# Substitutions in a minibinder against ribosome-binding factor A

The surface covered on ribosome-binding factor A, from Listeria monocytogenes serotype 4b, had a largely hydrophobic patch of strands and loops, a helix rich in charged residues, and a leucine-bearing helix near the C-terminus. An 80-residue minibinder lay across it using helices 2, 3 and 4.

Target sequence: MNVRANRVSEQMKKELGDILNRKIKDPRLGFVTVTGVDVTGDLQEAKVFISILGTDKEKENTLLALAKAHGFIRSEIGRRIRLRKVPEMSFEIDNSIAYGNRIDELLRDLNNDQ

Starting binder: PSKKDLEQMVRDIFEAAGGDNPIKIAKGANDTALALPESSLKEFFRIFLKSLRKVFKDDPKLAQEILKLVIINVFNQRSN

Computed backbone of the complex, before any changes:
Amino acid sequence: MNVRANRVSEQMKKELGDILNRKIKDPRLGFVTVTGVDVTGDLQEAKVFISILGTDKEKENTLLALAKAHGFIRSEIGRRIRLRKVPEMSFEIDNSIAYGNRIDELLRDLNNDQ
Amino acid sequence: PSKKDLEQMVRDIFEAAGGDNPIKIAKGANDTALALPESSLKEFFRIFLKSLRKVFKDDPKLAQEILKLVIINVFNQRSN
């Protein structure tokens, strides 16, 4: 287990959440949630897991918008995270949506109020 | 903010989204929740879920998906 790669993964997850939902102004971009980031131990590559709200067409348009914004996203990550080189990012759809106990507990509590 | 303030914020989110646009609702809720103190988030999401269920009565899976994705996004961005 690489502690530095895990720290970079968590920092990228936080920063990508802001970048993707608040800094990209492409109208084709829907609502994107970063569900996980896996950075390789050598910090050269990052697999970014995302979930996209919407129809199949809206999801396709969102993926196109993300591909078009690749340079902007890389530049923003480079400004926000102190690294010698920004990991090469790939985006992958995550249909399972796994997350921590804090979020699970909140979701359970909100749904039990019904 | 008071419960009444939170209720108004949720009404504003849906009104700005034309009543039922899922992507606009999610984006509005995300931006609103990020501006709230941590102590208000649970009550905000409770009120938000109530409205989601009303608007998406015929699609409860969509209501849950919107809620879940917004919560994950907000907590990721607020993480320390």

Every structure and every effect on binding here was computed by a predictive model rather than measured.

## Around target F31 and L53

The first mutant was K27N, in binder helix 2. The lysine had hydrogen-bonded to the backbone of target L29 and rested against target G30 and F31. As a result of K27N, predicted affinity decreased sharply. The asparagine only grazed target N21 and F31, so it was probably too short to hold this loop. The starting design remained the running best.

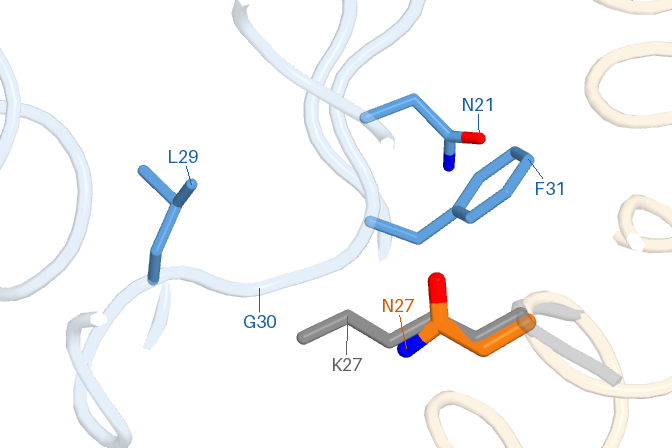
K27N beside target N21, L29, G30 and F31, with the old side chain in gray, the new one in orange and target residues in blue. Throughout, dashed lines are the polar contacts of just the one model drawn; the text follows the consensus of the predictions, so the two can differ.

N73R replaced a helix 4 asparagine that touched target F31 and T33 and hydrogen-bonded to target N21 and the V32 backbone. Under N73R, modelled affinity moved far downward. Arginine kept all those partners, but binder K27 came off target G30 and F31, and binder E38 lost its salt bridge to target R102. Fitting in the larger side chain may have shifted the binder.

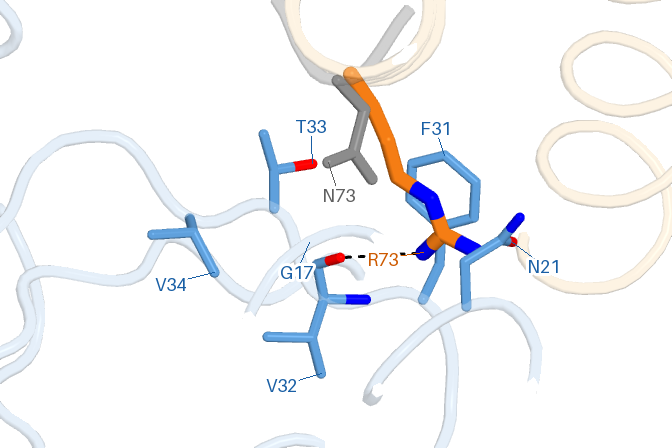
N73R with target N21, F31, V32 and T33.

I66M changed a helix 4 residue that leaned on target L53. Incorporating it was predicted to leave affinity about the same, and it was not kept. Methionine met the same leucine, suggesting that either hydrophobic shape would serve.

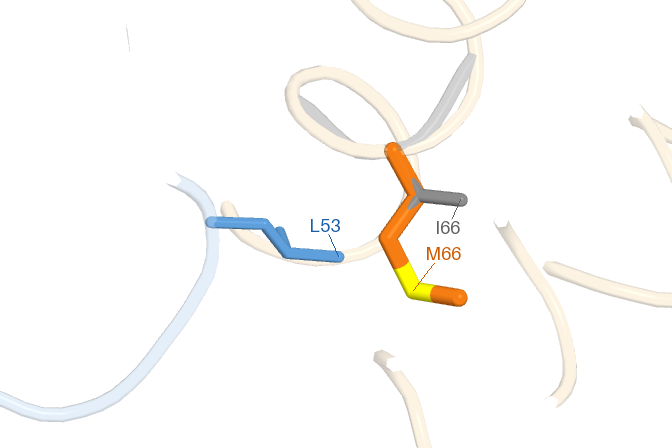
I66M next to target L53.

## The target's helices and neighbouring loops

Q77N shortened a helix 4 glutamine lying against target G17 and D18. For binding to the target, it was predicted to be harmful. Asparagine still touched target G17 and hydrogen-bonded to the D18 backbone, but packing was lost elsewhere, including binder I72 against target I103. The shorter reach may have tugged the helix out of position.

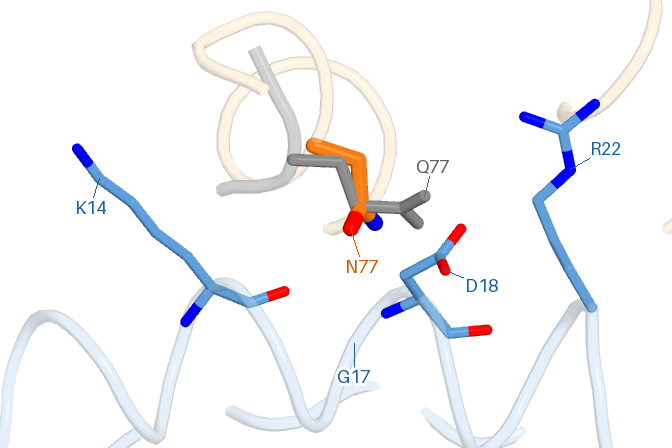
Q77N with target K14, G17, D18 and R22.

L49M altered a helix 3 leucine in contact with target L110 and N111. For this mutant, expected binding was on par with the running best's, so leucine stayed. Methionine held on to target L110 and traded N111 for Q114, apparently an even exchange.

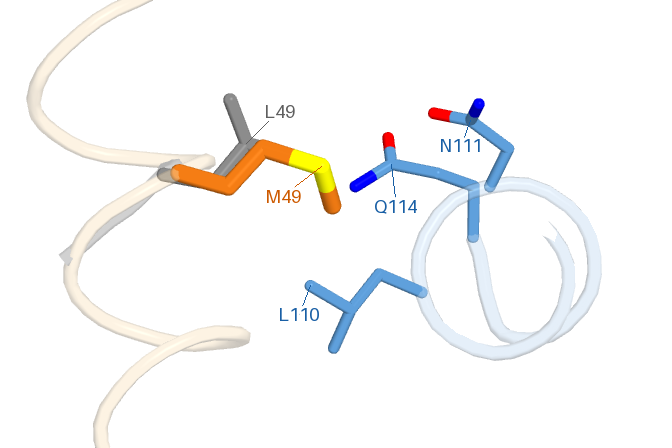
L49M with target L110, N111 and Q114.

F45P, also in helix 3, replaced a phenylalanine that sat on target L110. As a result of F45P, predicted affinity increased, and this mutant became the running best. Proline still touched target L110 and binder R46 joined it there, while binder K42 let go of target L106 and D109. Proline often disrupts helices, but here its constrained backbone or smaller size may have let the helix settle differently.

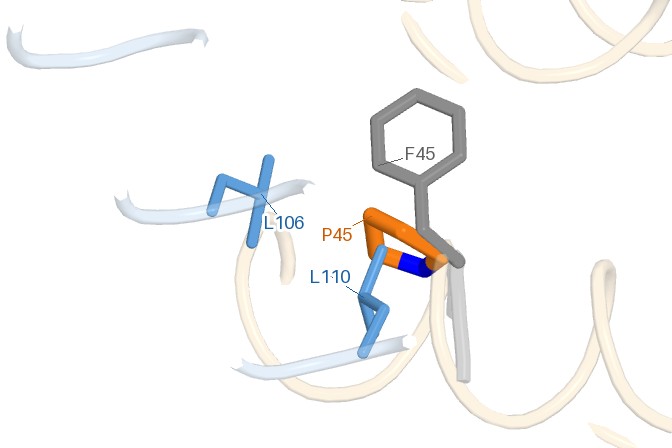
F45P with target L106 and L110.

On that background, E65M replaced a helix 4 glutamate that lay against target L53. Under E65M, computed affinity moved downward. Methionine contacted target I97 instead, and binder I23 and K27 lost touch with target E58 and G30, respectively. The new hydrophobic contact apparently did not make up for those losses.

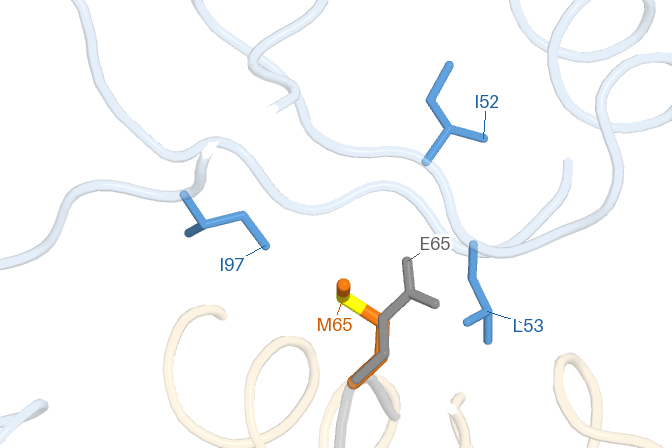
E65M with target I52, L53 and I97.

Q77M returned to the glutamine over target G17 and D18, which in the running best also hydrogen-bonded to the G17 backbone. Incorporating Q77M was predicted to boost affinity slightly, making F45P/Q77M the running best. Methionine gave up the hydrogen bond, kept both packing partners and extended to target R22. Taken with Q77N, this suggested that reach mattered more here than an amide group.

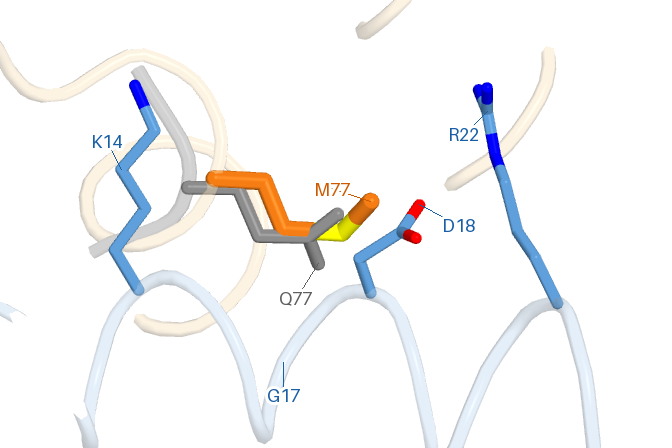
Q77M with target K14, G17, D18 and R22.

Q64R changed a helix 4 glutamine that hydrogen-bonded to target N111. For predicted binding, it was inconsequential, and it was not carried forward. Arginine found no lasting partner on the target, so the original hydrogen bond probably contributed little.

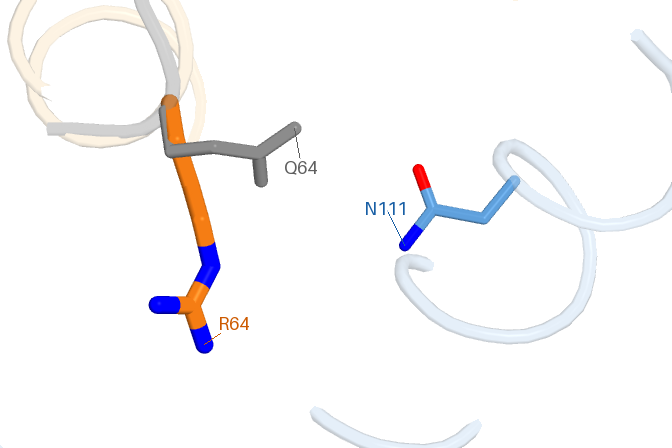
Q64R near target N111.

F75Q replaced a helix 4 ring nestled against target R102, I103 and L106. For this mutant, binding was expected to be stronger than the running best's, and F45P/F75Q/Q77M took over. Glutamine made no consistent contact with the target, while binder K68 picked up target I103 and binder Q64 lost its bond to target N111. The ring may have hindered the fit against the target helix, though the contacts alone did not explain the gain.

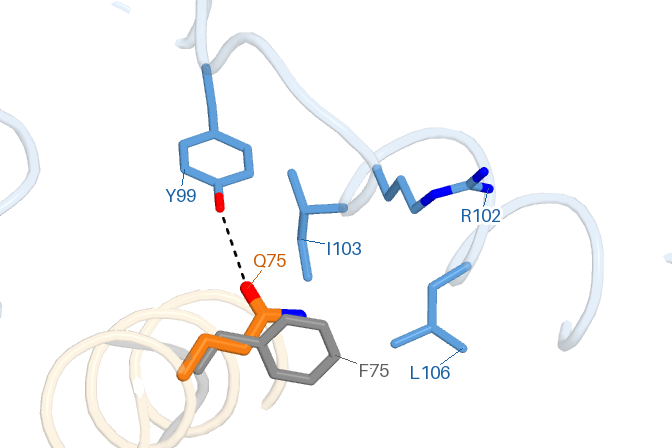
F75Q with target Y99, R102, I103 and L106.

## Binder helices 2 and 3

A26F enlarged a helix 2 alanine that touched target F31. As a result of A26F, predicted affinity decreased steeply. The model could not place the mutant reliably, leaving no new contacts to interpret. A plausible guess is that a space suited to a methyl group could not take a ring.

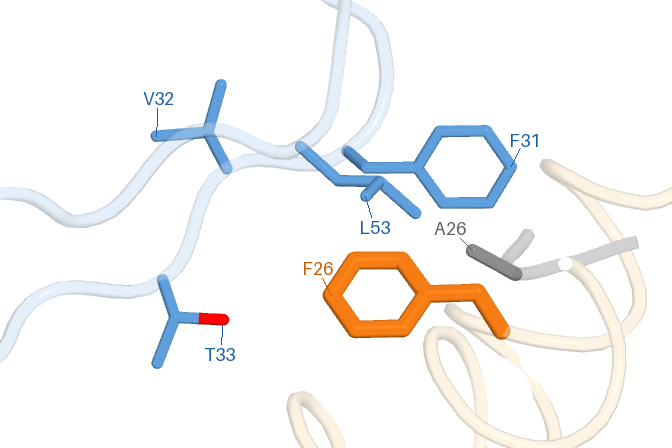
A26F with target F31, V32, T33 and L53.

One turn along, N30Y replaced an asparagine that also rested on target F31. Under N30Y, modelled affinity moved a long way down. Tyrosine reached target N21 and R22 as well as F31, but binder L69 lost its backbone hydrogen bond to target T33, and binder I23 and L67 left target L53 and L107, respectively. The added bulk probably levered other parts of the interface apart.

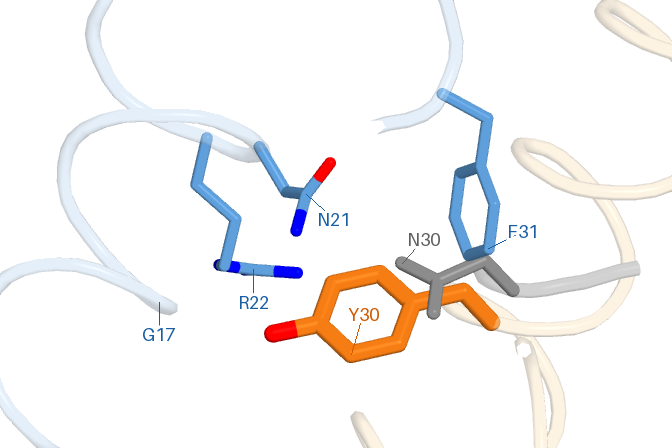
N30Y with target G17, N21, R22 and F31.

K50H changed a helix 3 lysine with no stable hold on the target. Incorporating it was not predicted to alter affinity appreciably, and the running best stood. Histidine was equally unengaged, which likely explained the indifference.

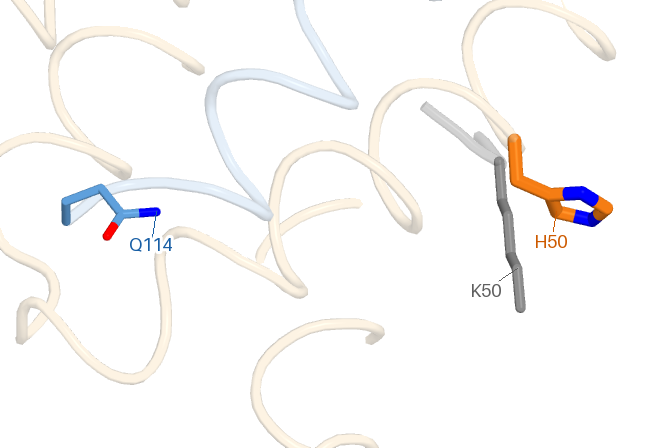
K50H near target Q114.

I23R replaced a helix 2 isoleucine tucked against target G30, L53 and E58. For binding to the target, it was computed to be harmful. Arginine retained only target G30 and formed no salt bridge with E58, while binder K27 lost its bond to the target L29 backbone. Despite the nearby acid, the site seemed to prefer a compact hydrophobic group.

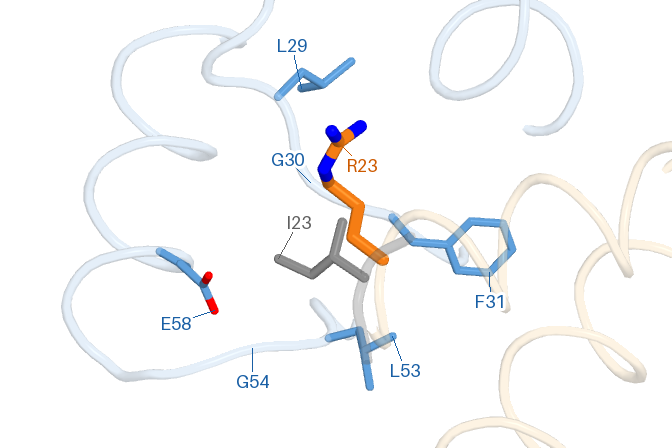
I23R with target L29, G30, L53 and E58.

## The middle of binder helix 4

L69H changed a leucine that contacted target F31, T33 and L53 and whose backbone hydrogen-bonded to T33. For this mutant, expected binding was weaker than the running best's. Histidine kept those contacts, touched target S51 and I52, and added hydrogen bonds to target T33 and S51, while binder V70 lost target F31. The extra bonds may not have repaid the cost of burying a polar ring among hydrophobic residues.

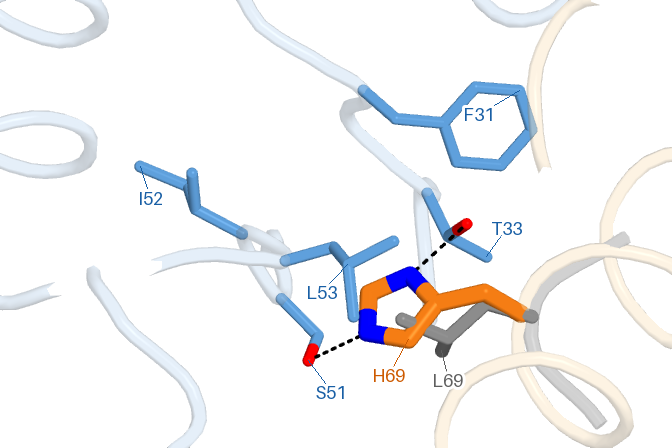
L69H with target F31, T33, S51, I52 and L53.

K68F replaced a lysine lying against target I103. With K68F, predicted affinity held about level, so lysine stayed. Phenylalanine spread over target Y99, R102, I103 and L106, while binder L67 switched from target L107 to L106. As with binder F75, broad aromatic contact on this stretch seemed to bring no advantage.

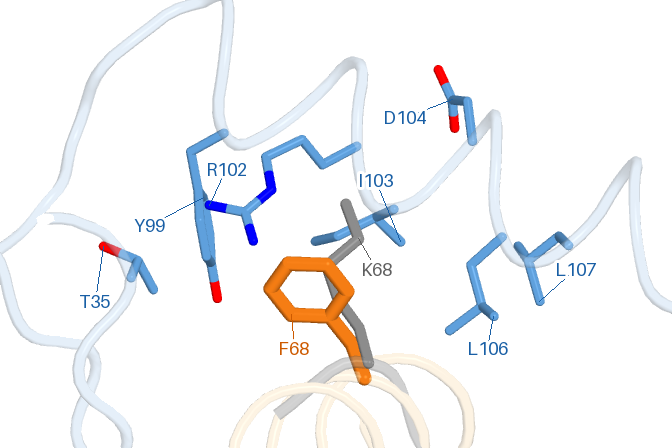
K68F with target Y99, R102, I103, L106 and L107.

## The interface as a whole

The best design overall was F45P/F75Q/Q77M, predicted to bind far better than the starting binder.

Final binder: PSKKDLEQMVRDIFEAAGGDNPIKIAKGANDTALALPESSLKEFPRIFLKSLRKVFKDDPKLAQEILKLVIINVQNMRSN

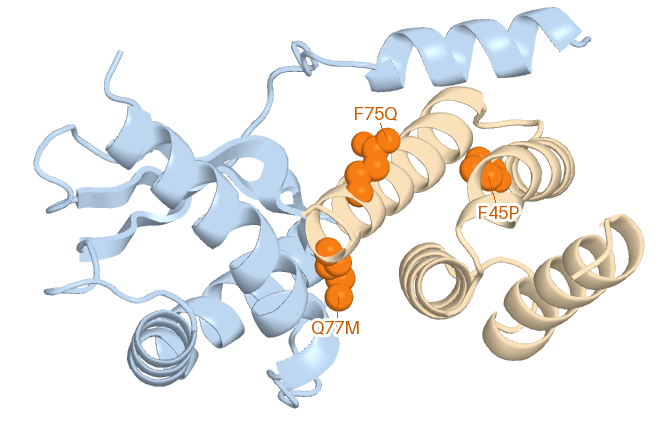
The whole final complex, with the target in pale blue, the binder in pale orange and the side chains changed by F45P/F75Q/Q77M as orange spheres.

The predictions favored a close, largely hydrophobic fit around target F31, T33 and L53. On the binder, that meant aliphatic side chains at 23 and 69, isoleucine or methionine at 66, small or modest residues at 26, 30 and 73, and a lysine at 27 long enough to reach the target L29 backbone. Glutamate was preferred to methionine at binder position 65.

Against the target's C-terminal helix, binder L49, L67 and I71 supplied hydrophobic packing, and binder R46 formed a salt bridge with target D113. Here the predictions favored proline at 45 and glutamine at 75 over phenylalanine, and were indifferent to the substitutions tried at 49, 50, 64 and 68. Over target G17, D18 and R22, they leaned slightly toward a long, flexible methionine at 77.

They argued against shortening binder residues 27 or 77, putting charged or polar groups at 23 or 69, and crowding target F31 with bulky side chains, even when those added contacts of their own.